Client: The target is a HicB-like antitoxin domain-containing protein from the Terrabacteria group.

Target sequence: MKTNSQLKHQSLEYYLSLKYPMSIYPEEDGGYTVIIPDLPGCMSQGDNLEEAIENINEARELWIETVYCSGKKQIPLPSKLISIINS

Starting antibody Fv, each chain numbered sequentially: VH: EVQLVESGAEVKKPGSSVKVSCKASGYTFTSYNIHWVRQAPGQGLEWMGGIVPLTGRAYYAQKFQGRVTITADESTSTAYMELSSLRSEDTAVYYCARLPFLDVDGDDVWGQGTTVTVSS VL: QSALTQPASVSGSLGQSVTISCTGTSSDPVALLYLSWYQQHPGKAPNLMIYETTRASGVSNRFSGSKSGNTASLTISGLQAEDEADYYCSSLNSKWRIVFGGGTKLTVL

Predicted structure:
């Protein structure tokens, strides 16, 4: 696991390009909630699936930018990427 | 000694715009998001939006989308909030702040508040 | 709709305890994410008291926060005159935006 100083060795563009698995939950009111489990607290909602995906992509970018610019926390790698590396 | 210092009070007419500045000192400006929160007289706190200063990415409350523009100037460590098409209900104290967000923002820091009065 | 509901006012006697509630709507599955509590005295900027369950720097241990389901609570024990203020909860809603509750005026009797 990388230290906070090692987070600055990868570019912001690198982290923004990573592909994170998403969990999609249809809601009783007809909308959708989307969660990125690998990024704690990264979630959003939309009235339809297209809107929900647009919203979660904005949330992901804000999450990553905020954490990257702070330099205080590691940005987790996607669990799918970790699984591929270990296989 | 971490400080956010805002520009002075403004008196504006309906239909005009106001631009409030927020000068940061005592910390690395690009490492923390800046948020704008307003409070009308006798009312509660209302988040307007925020910005990632290093990238310039701003994000807004839906109520203000289209009327508010938040920017940051890294070279002067200053954030700005501009609110257009002012109405009397925009009369409020406007705060800039560092707020807790994603556990990376730690303790809060608030500007002293900028009173904007909109009257004809 | 994403909203945080607080009672308009609460009161308590010196030395007693009070609890201020903050409830998200049932239609917001991400309600109370990064839940925070702020204190505001008249004419002053707000001041962070609790972030999630952690007290901010310099905040008395008389202040504590808890969260269960869709409701968060701020508890103030050993009430003192200076605790008389407005209190706001805040969270990140399902649209990735910060929201504040309507505020609770605490009166110390």
């Amino acid at each position: 696991m990388k230290t906070n100083s090692q987070l600055k060795h990868q570019s912001l563009e690198y982290y923004l390009s990573l592909k994170y698995p998403m969990s999609i939950y249809p809601e009783e009111d007809g909308g959708y909630t989307v969660i990125i489990p690998d990024l704690p607290g990264c979630m959003s909602q939309g009235d339809n699936l297209e809107e929900a995906i647009e919203n979660i992509n904005e949330a992901r970018e804000l999450w990553i930018e905020t954490v990257y610019c702070s330099g205080k926390k590691q940005i987790p790698l996607p669990s799918k990427l970790i699984s591929i590396i270990n296989s | 000694e971490v400080q956010l210092v805002e520009s002075g009070a403004e008196v504006k007419k309906p239909g005009s715009s106001v631009k409030v500045s927020c000068k940061a000192s005592g910390y690395t400006f690009t490492s923390y998001n800046i948020h704008w929160v307003r409070q009308a007289p006798g009312q509660g706190l209302e988040w307007m939006g925020g910005i990632v200063p290093l990238t310039g990415r701003a994000y807004y409350a839906q109520k203000f989308q289209g009327r508010v523009t938040i920017t940051a100037d890294e070279s002067t460590s200053t954030a700005y909030m501009e609110l257009s098409s002012l109405r009397s209900e925009d009369t409020a104290v406007y705060y800039c702040a560092r707020l807790p967000f994603l556990d990376v923002d730690g303790d809060d820091v608030w500007g002293q508040g900028t009173t904007v009065t909109v009257s004809s | 709709q994403s909203a945080l509901t607080q009672p308009a006012s609460v009161s308590g006697s010196l030395g007693q305890s009070v609890t201020i509630s903050c409830t998200g709507t049932s239609s917001d599955p991400v309600a109370l994410l990064y839940l925070s509590w702020y204190q505001q005295h008249p004419g002053k900027a707000p001041n962070l008291m609790i972030y999630e369950t952690t007290r901010a720097s310099g905040v008395s241990n008389r202040f504590s926060g808890s969260k269960s389901g869709n409701t968060a609570s701020l508890t103030i024990s050993g009430l003192q005159a200076e605790d008389e203020a407005d209190y706001y909860c805040s969270s990140l809603n399902s649209k990735w935006r910060i929201v504040f509750g309507g505020g609770t005026k605490l009166t110390v009797l």

Consultant: Every structure and outcome here is a prediction, and none rests on a binding measurement.

Client: What does VL Y34N do?

Consultant: Predicted binding stays about the same. In CDR-L1, Tyr34 hydrogen-bonds to the backbone of target Pro40, whereas the shorter asparagine finds no lasting partner. That bond seems dispensable, but the starting design stays.

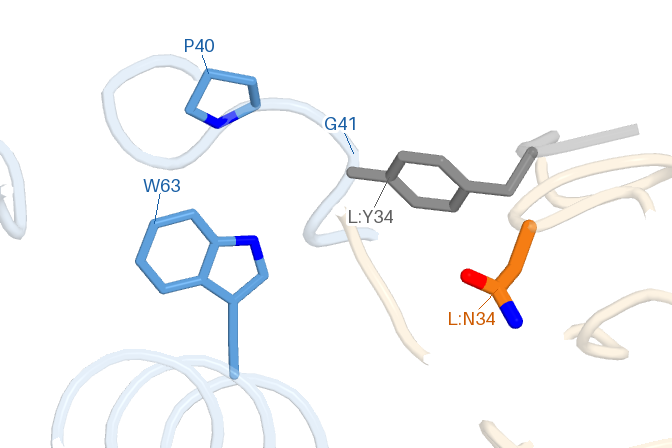
VL Y34N beside target Pro40, Gly41 and Trp63, with the old side chain gray, the new one orange and the target blue. Dashes in these pictures mark polar contacts in a single prediction; the text follows the consensus of the predictions, so the two can differ.

Client: And VH T30S + VL W96Y?

Consultant: The modelled interface holds level, so the pair is not kept. In CDR-L3, tyrosine retains tryptophan's contacts with target Cys42, Ala59 and Leu62 but loses Gly41 and Trp63, while VH Phe101 gains target Leu62. VH position 30 only grazes target Cys69 either way.

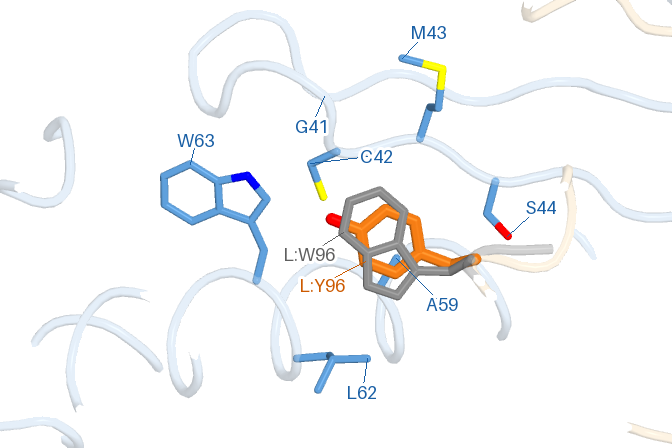
VL W96Y among target Gly41, Cys42, Ala59, Leu62 and Trp63.

Client: What about VL S94N + R97Y?

Consultant: Predicted binding is essentially unchanged, and neither CDR-L3 change is kept. VL Asn94 still lies against target Gln45 and preserves their backbone pairing, but loses serine's other hydrogen bonds to target Ser44 and Gln45. VL Tyr97 gives up arginine's salt bridge to target Glu58. The contacts do not explain why these losses are tolerated.

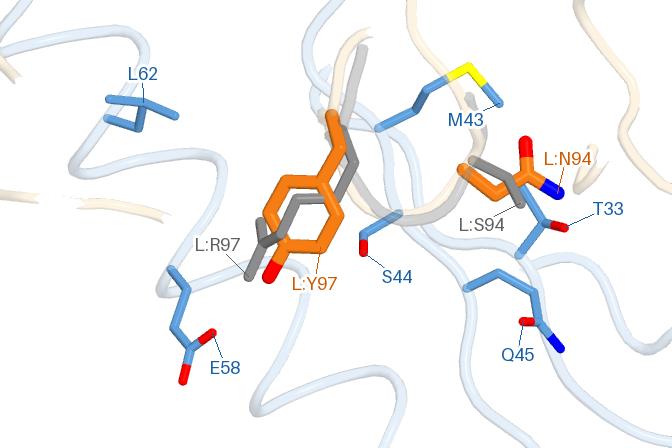
VL S94N + R97Y with target Ser44, Gln45 and Glu58.

Client: How does VH T30S fare alone?

Consultant: It is a better predicted binder and becomes the best design so far. This CDR-H1 position hardly reaches target Cys69 with or without threonine's methyl group, so the contacts offer no reason. The result suggests that VL W96Y may have cancelled a benefit in the earlier pair.

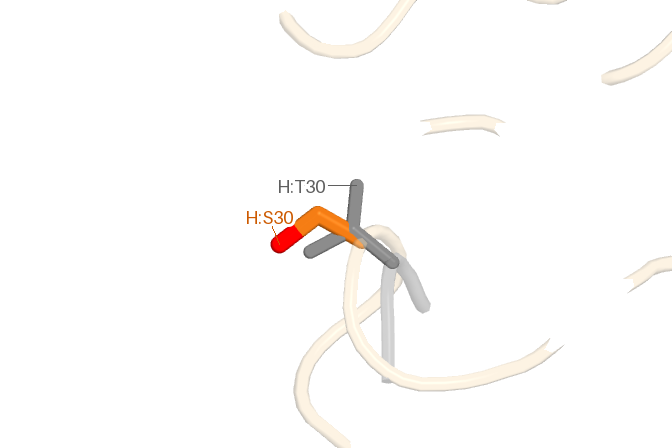
VH T30S, with no target residue near enough to draw.

Client: With VH Ser30 carried forward, what does VH F101S do?

Consultant: It is predicted to impair binding. In CDR-H3, the phenylalanine ring rests against target Thr66, while serine makes no stable contact. VH Asp103 now meets target Lys73 and VL Trp96 bonds to the backbone of target Gly41, but these apparently cannot replace the lost nonpolar surface.

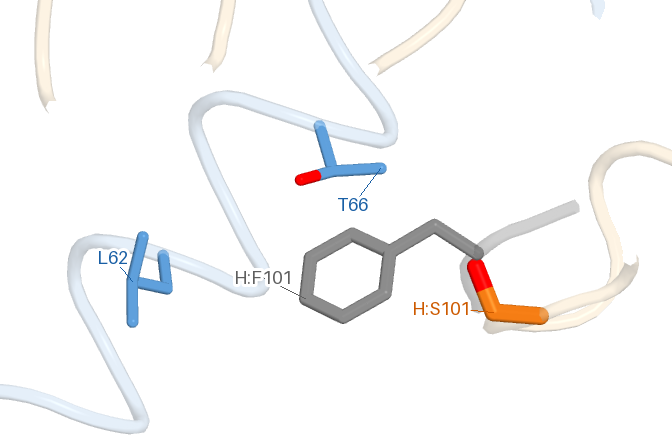
VH F101S near target Leu62 and Thr66.

Client: And VH V52I?

Consultant: The modelled interface is about as good as before, so valine stays. In CDR-H2, the larger isoleucine keeps target Glu65 and also reaches Cys69. Meanwhile VH Ser31 trades its hydrogen bond to the target Cys69 backbone for contact with target Ser70, so gains and losses may balance.

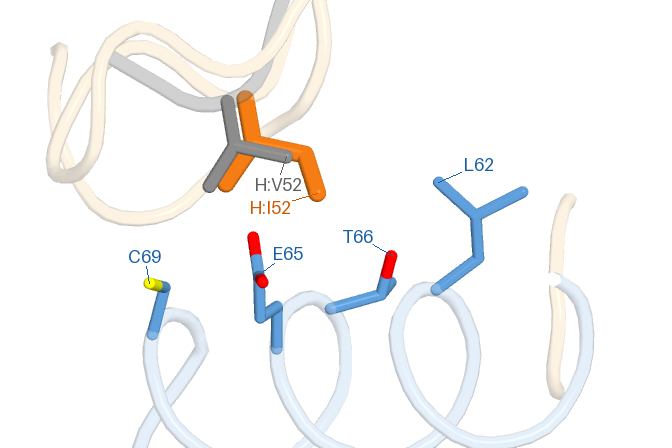
VH V52I with target Leu62, Glu65, Thr66 and Cys69.

Client: What happens with VH Y59F?

Consultant: The modelled interface deteriorates. Either ring at this CDR-H2 position leans on target Leu62. Elsewhere, VL Leu33 loses target Met43 and VL Ser94 gains a hydrogen bond to target Gln45. The tyrosine hydroxyl appears useful, although no direct contact shows why.

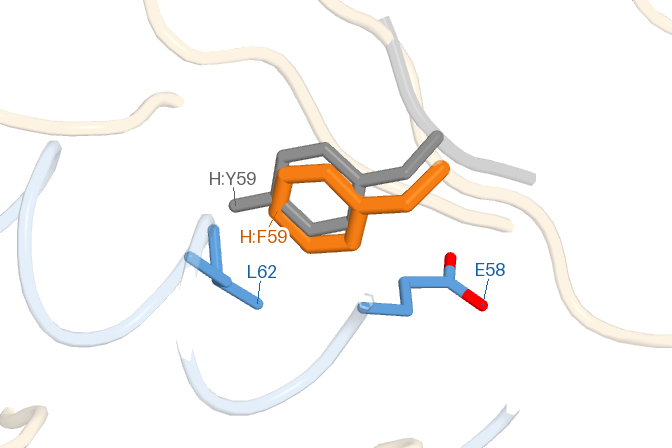
VH Y59F beside target Glu58 and Leu62.

Client: How about VL P29S?

Consultant: This design is a poorer predicted binder. VL Pro29 sits against target Gln45 in the best design so far, and serine holds no persistent contact. Proline also restricts the backbone, so replacing it may loosen CDR-L1.

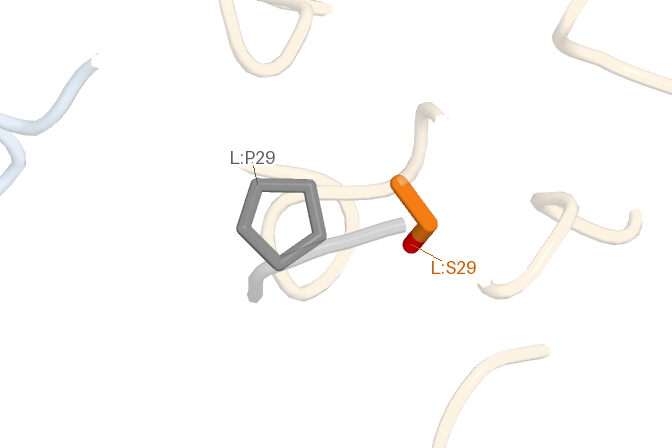
VL P29S, with the old binder laid onto the new pose and no target residue near enough to draw.

Client: What comes of VH Y32W + VL L33H?

Consultant: Together they are predicted to impair binding. In CDR-H1, either aromatic residue merely brushes target Lys72. In CDR-L1, leucine's contact with target Met43 gives way to histidine against target Gly41. Losing a nonpolar partner for methionine is a plausible cost, but neither change is isolated.

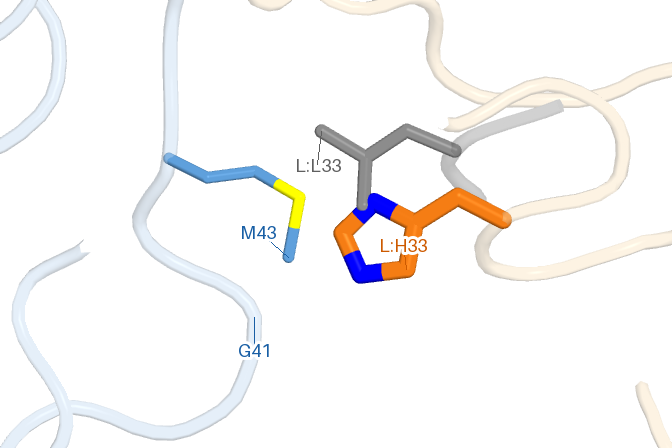
VL L33H near target Gly41 and Met43.

Client: And VL R97K?

Consultant: The modelled interface deteriorates. Lysine keeps the positive charge but not the salt bridge to target Glu58. Nearby, VL Ser94 loses contacts with target Ser44 and Gln45, and VL Lys95 loses its bridge to target Glu51, though VH Val104 gains a backbone bond to target Lys72. Since VL S94N + R97Y tolerates losing the Glu58 bridge, the wider disturbance of CDR-L3 is the likelier cause.

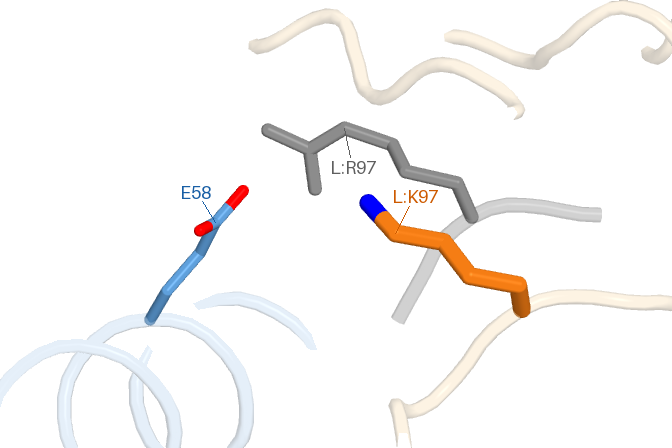
VL R97K with target Glu58.

Client: What does VH R57K do?

Consultant: It gives a far poorer predicted binder. In CDR-H2, arginine lies along target Glu65 and forms a salt bridge with it; lysine turns instead to target Glu61 and Leu62. VL Leu33 and Ser94 also lose their packing against target Met43 and Gln45, respectively. Positive charge alone appears insufficient here.

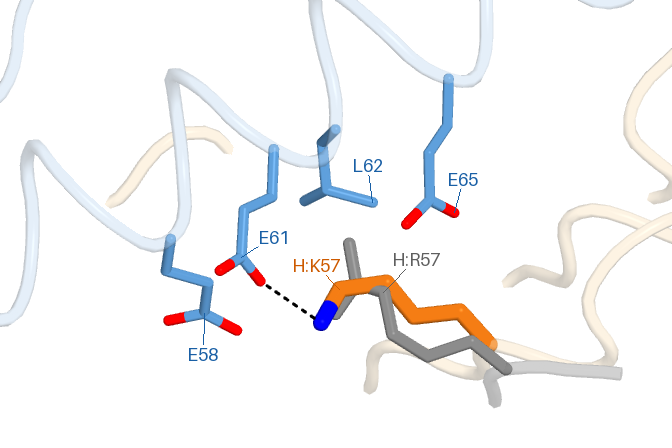
VH R57K among target Glu58, Glu61, Leu62 and Glu65.

Client: How does VH Y32E + L102V fare?

Consultant: The modelled interface improves, making this the best design so far. Where tyrosine only skims target Lys72, VH Glu32 forms a salt bridge. In CDR-H3, the smaller Val102 keeps target Trp63 and Thr66 but lets go of Val67. VL Asp28 and Val30 gain contacts with target Gln45, while VH Ser31 loses its bond to target Cys69. The new charge pair is a plausible reason, but the credit belongs to the changes jointly, and both carry forward.

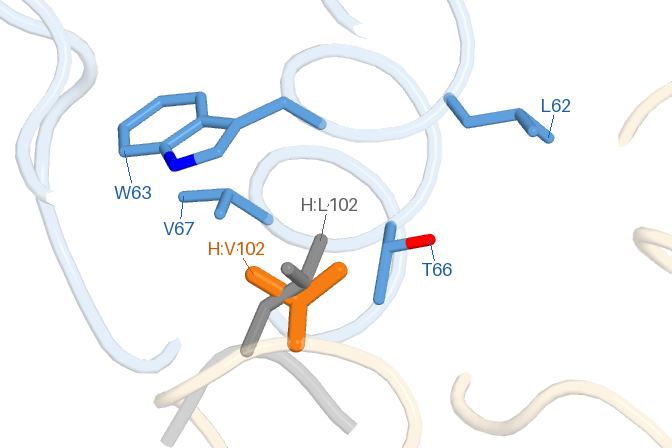
VH L102V beside target Leu62, Trp63, Thr66 and Val67.

Client: What about VL V30L?

Consultant: It is predicted to impair binding severely. In CDR-L1, valine fits against target Met43, Ser44 and Gln45; leucine keeps Met43 but exchanges the others for Ile35. VL Asp28 loses its hydrogen bond to target Gln45, and VL Tyr34 switches from the target's Gly41 backbone to Pro40. Despite new VH contacts, the longer side chain may unseat this loop.

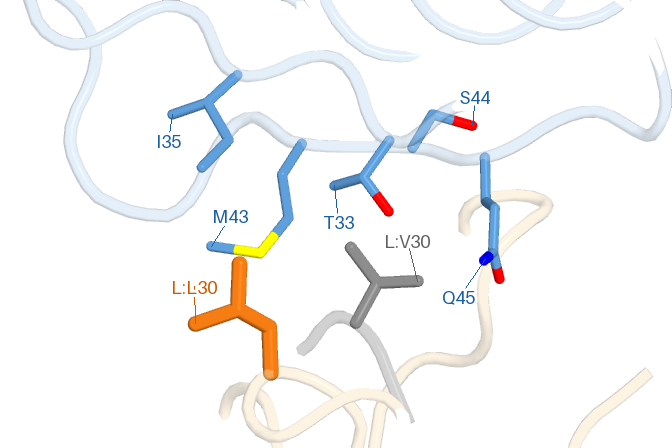
VL V30L with target Ile35, Met43, Ser44 and Gln45.

Client: And VH R57G + VL V30W?

Consultant: This is a much poorer predicted binder. Its placement is too uncertain for any new contacts to be read. Glycine removes the side chain that now bridges target Glu58, Glu61 and Glu65, and tryptophan may crowd valine's site by target Met43. Either or both could be responsible.

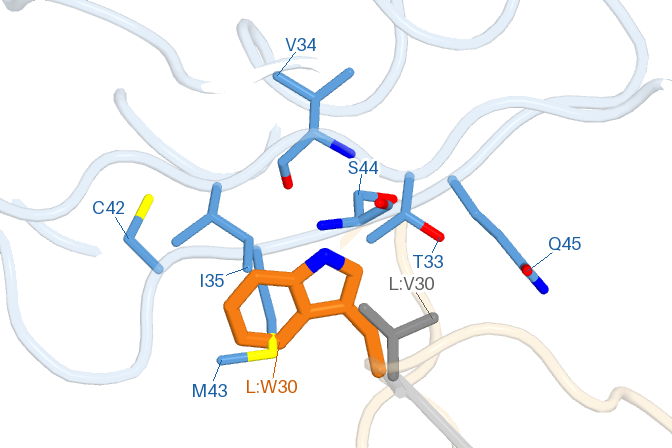
VL V30W, laid onto the earlier design's pose, near target Ile35, Met43, Ser44 and Gln45.

Client: What happens with VH R57Y?

Consultant: The modelled interface deteriorates sharply. Tyrosine preserves the contact with target Leu62, but its neutral ring cannot replace the salt bridges. VL Asp28 and Trp96 also lose hydrogen bonds to target Gln45 and Met43, respectively. Bulk alone seems a poor match for this acidic patch.

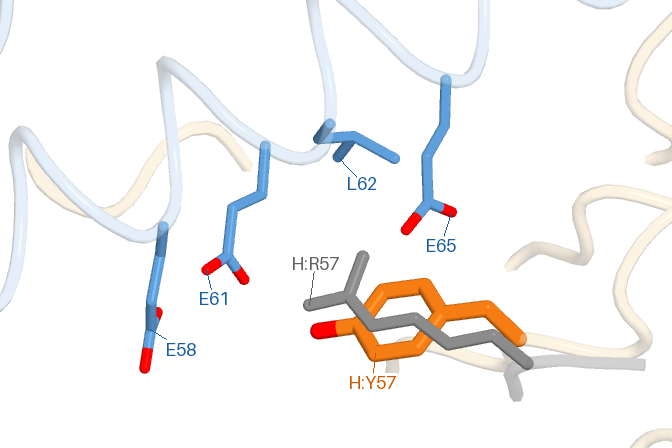
VH R57Y beside target Glu58, Glu61, Leu62 and Glu65.

Client: And VH R57H?

Consultant: It is predicted to impair binding, though less drastically than tyrosine. Histidine touches target Leu62 and Glu65 and hydrogen-bonds to the latter, which may partly offset the missing salt bridges. Elsewhere, VH Leu54 loses target Tyr68 and VH Phe101 loses target Leu62.

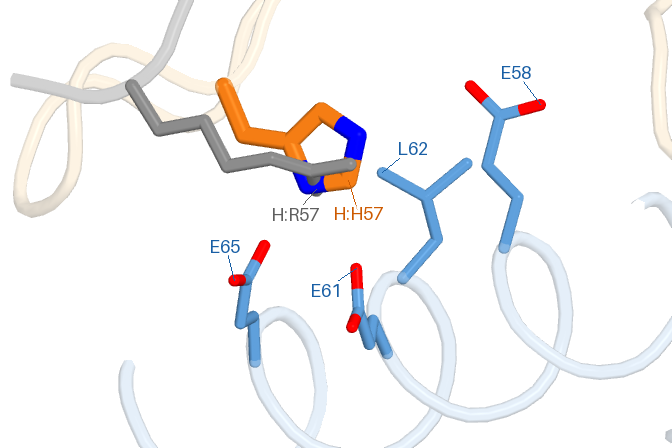
VH R57H with target Glu58, Glu61, Leu62 and Glu65.

Client: What does VL K95Q do?

Consultant: The design becomes a far poorer predicted binder. Direct contacts explain little: in CDR-L3, lysine only grazes target Ser44, Asn55 and Glu58, and glutamine is similarly peripheral. However, VH Arg57 loses its bridge to target Glu58, VH Leu54 loses target Tyr68, and VL Asp28 loses target Gln45, even as VH Asn33 and Thr55 gain contacts. Removing a positive charge near an acidic surface may shift the wider interface.

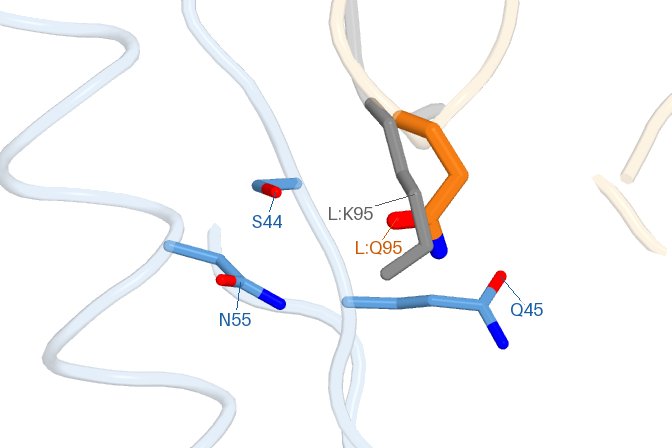
VL K95Q near target Ser44, Gln45 and Asn55, with the old binder laid onto the new pose.

Client: How about VH R57N?

Consultant: The modelled interface deteriorates greatly. Asparagine hydrogen-bonds to target Glu65 but supplies neither arginine's salt bridges nor its contact with target Leu62. CDR-L1 also loses contacts with target Gly41 and Gln45. A short, neutral side chain probably cannot span this patch.

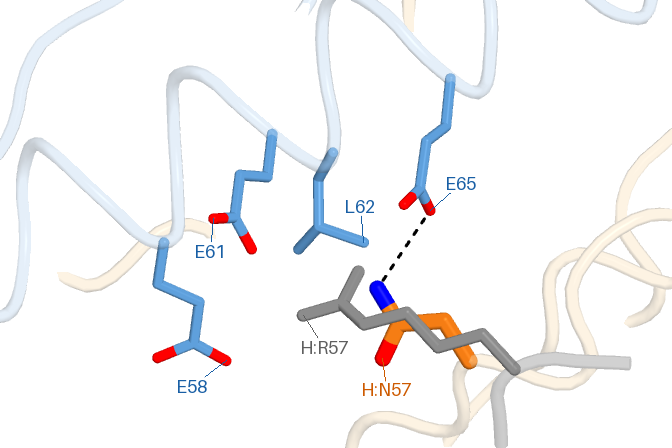
VH R57N among target Glu58, Glu61, Leu62 and Glu65.

Client: Which design is best overall?

Consultant: The one carrying VH T30S + Y32E + L102V, with VL unchanged. It is a far better predicted binder than the start, and its interface is modelled with confidence.

Final sequence: VH: EVQLVESGAEVKKPGSSVKVSCKASGYTFSSENIHWVRQAPGQGLEWMGGIVPLTGRAYYAQKFQGRVTITADESTSTAYMELSSLRSEDTAVYYCARLPFVDVDGDDVWGQGTTVTVSS VL: QSALTQPASVSGSLGQSVTISCTGTSSDPVALLYLSWYQQHPGKAPNLMIYETTRASGVSNRFSGSKSGNTASLTISGLQAEDEADYYCSSLNSKWRIVFGGGTKLTVL

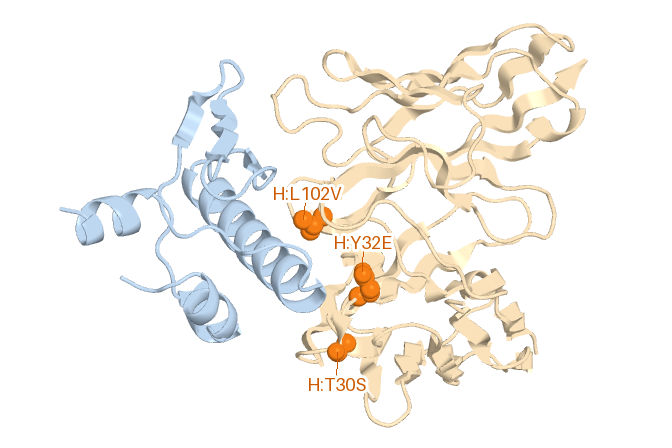
The whole final complex, with the target pale blue, the binder pale orange and the side chains of VH T30S + Y32E + L102V as orange spheres.

Client: So what does this target want from a binder?

Consultant: The predictions most clearly favor arginine at VH 57, whose long side chain and broad charged tip reach the target's helical Glu58, Glu61 and Glu65. They also favor VL Lys95 near that acidic surface, and arginine over lysine at VL 97.

Around target Leu62, Trp63 and Thr66, they favor aromatic and nonpolar cover from VH Tyr59, Phe101 and Val102 and from VL Trp96. VH Val102 is supported only together with VH Glu32, which pairs with target Lys72. VH Ser30 helps without an evident contact. Along the target's strands, at Thr33 and Met43 to Gln45, the preference is for compact VL Pro29 and Val30, and possibly nonpolar VL Leu33.

On these predictions, avoid replacing VH Arg57 even with lysine, neutralizing VL Lys95, enlarging VL Val30, removing the hydroxyl of VH Tyr59, or putting serine in place of VH Phe101 or VL Pro29.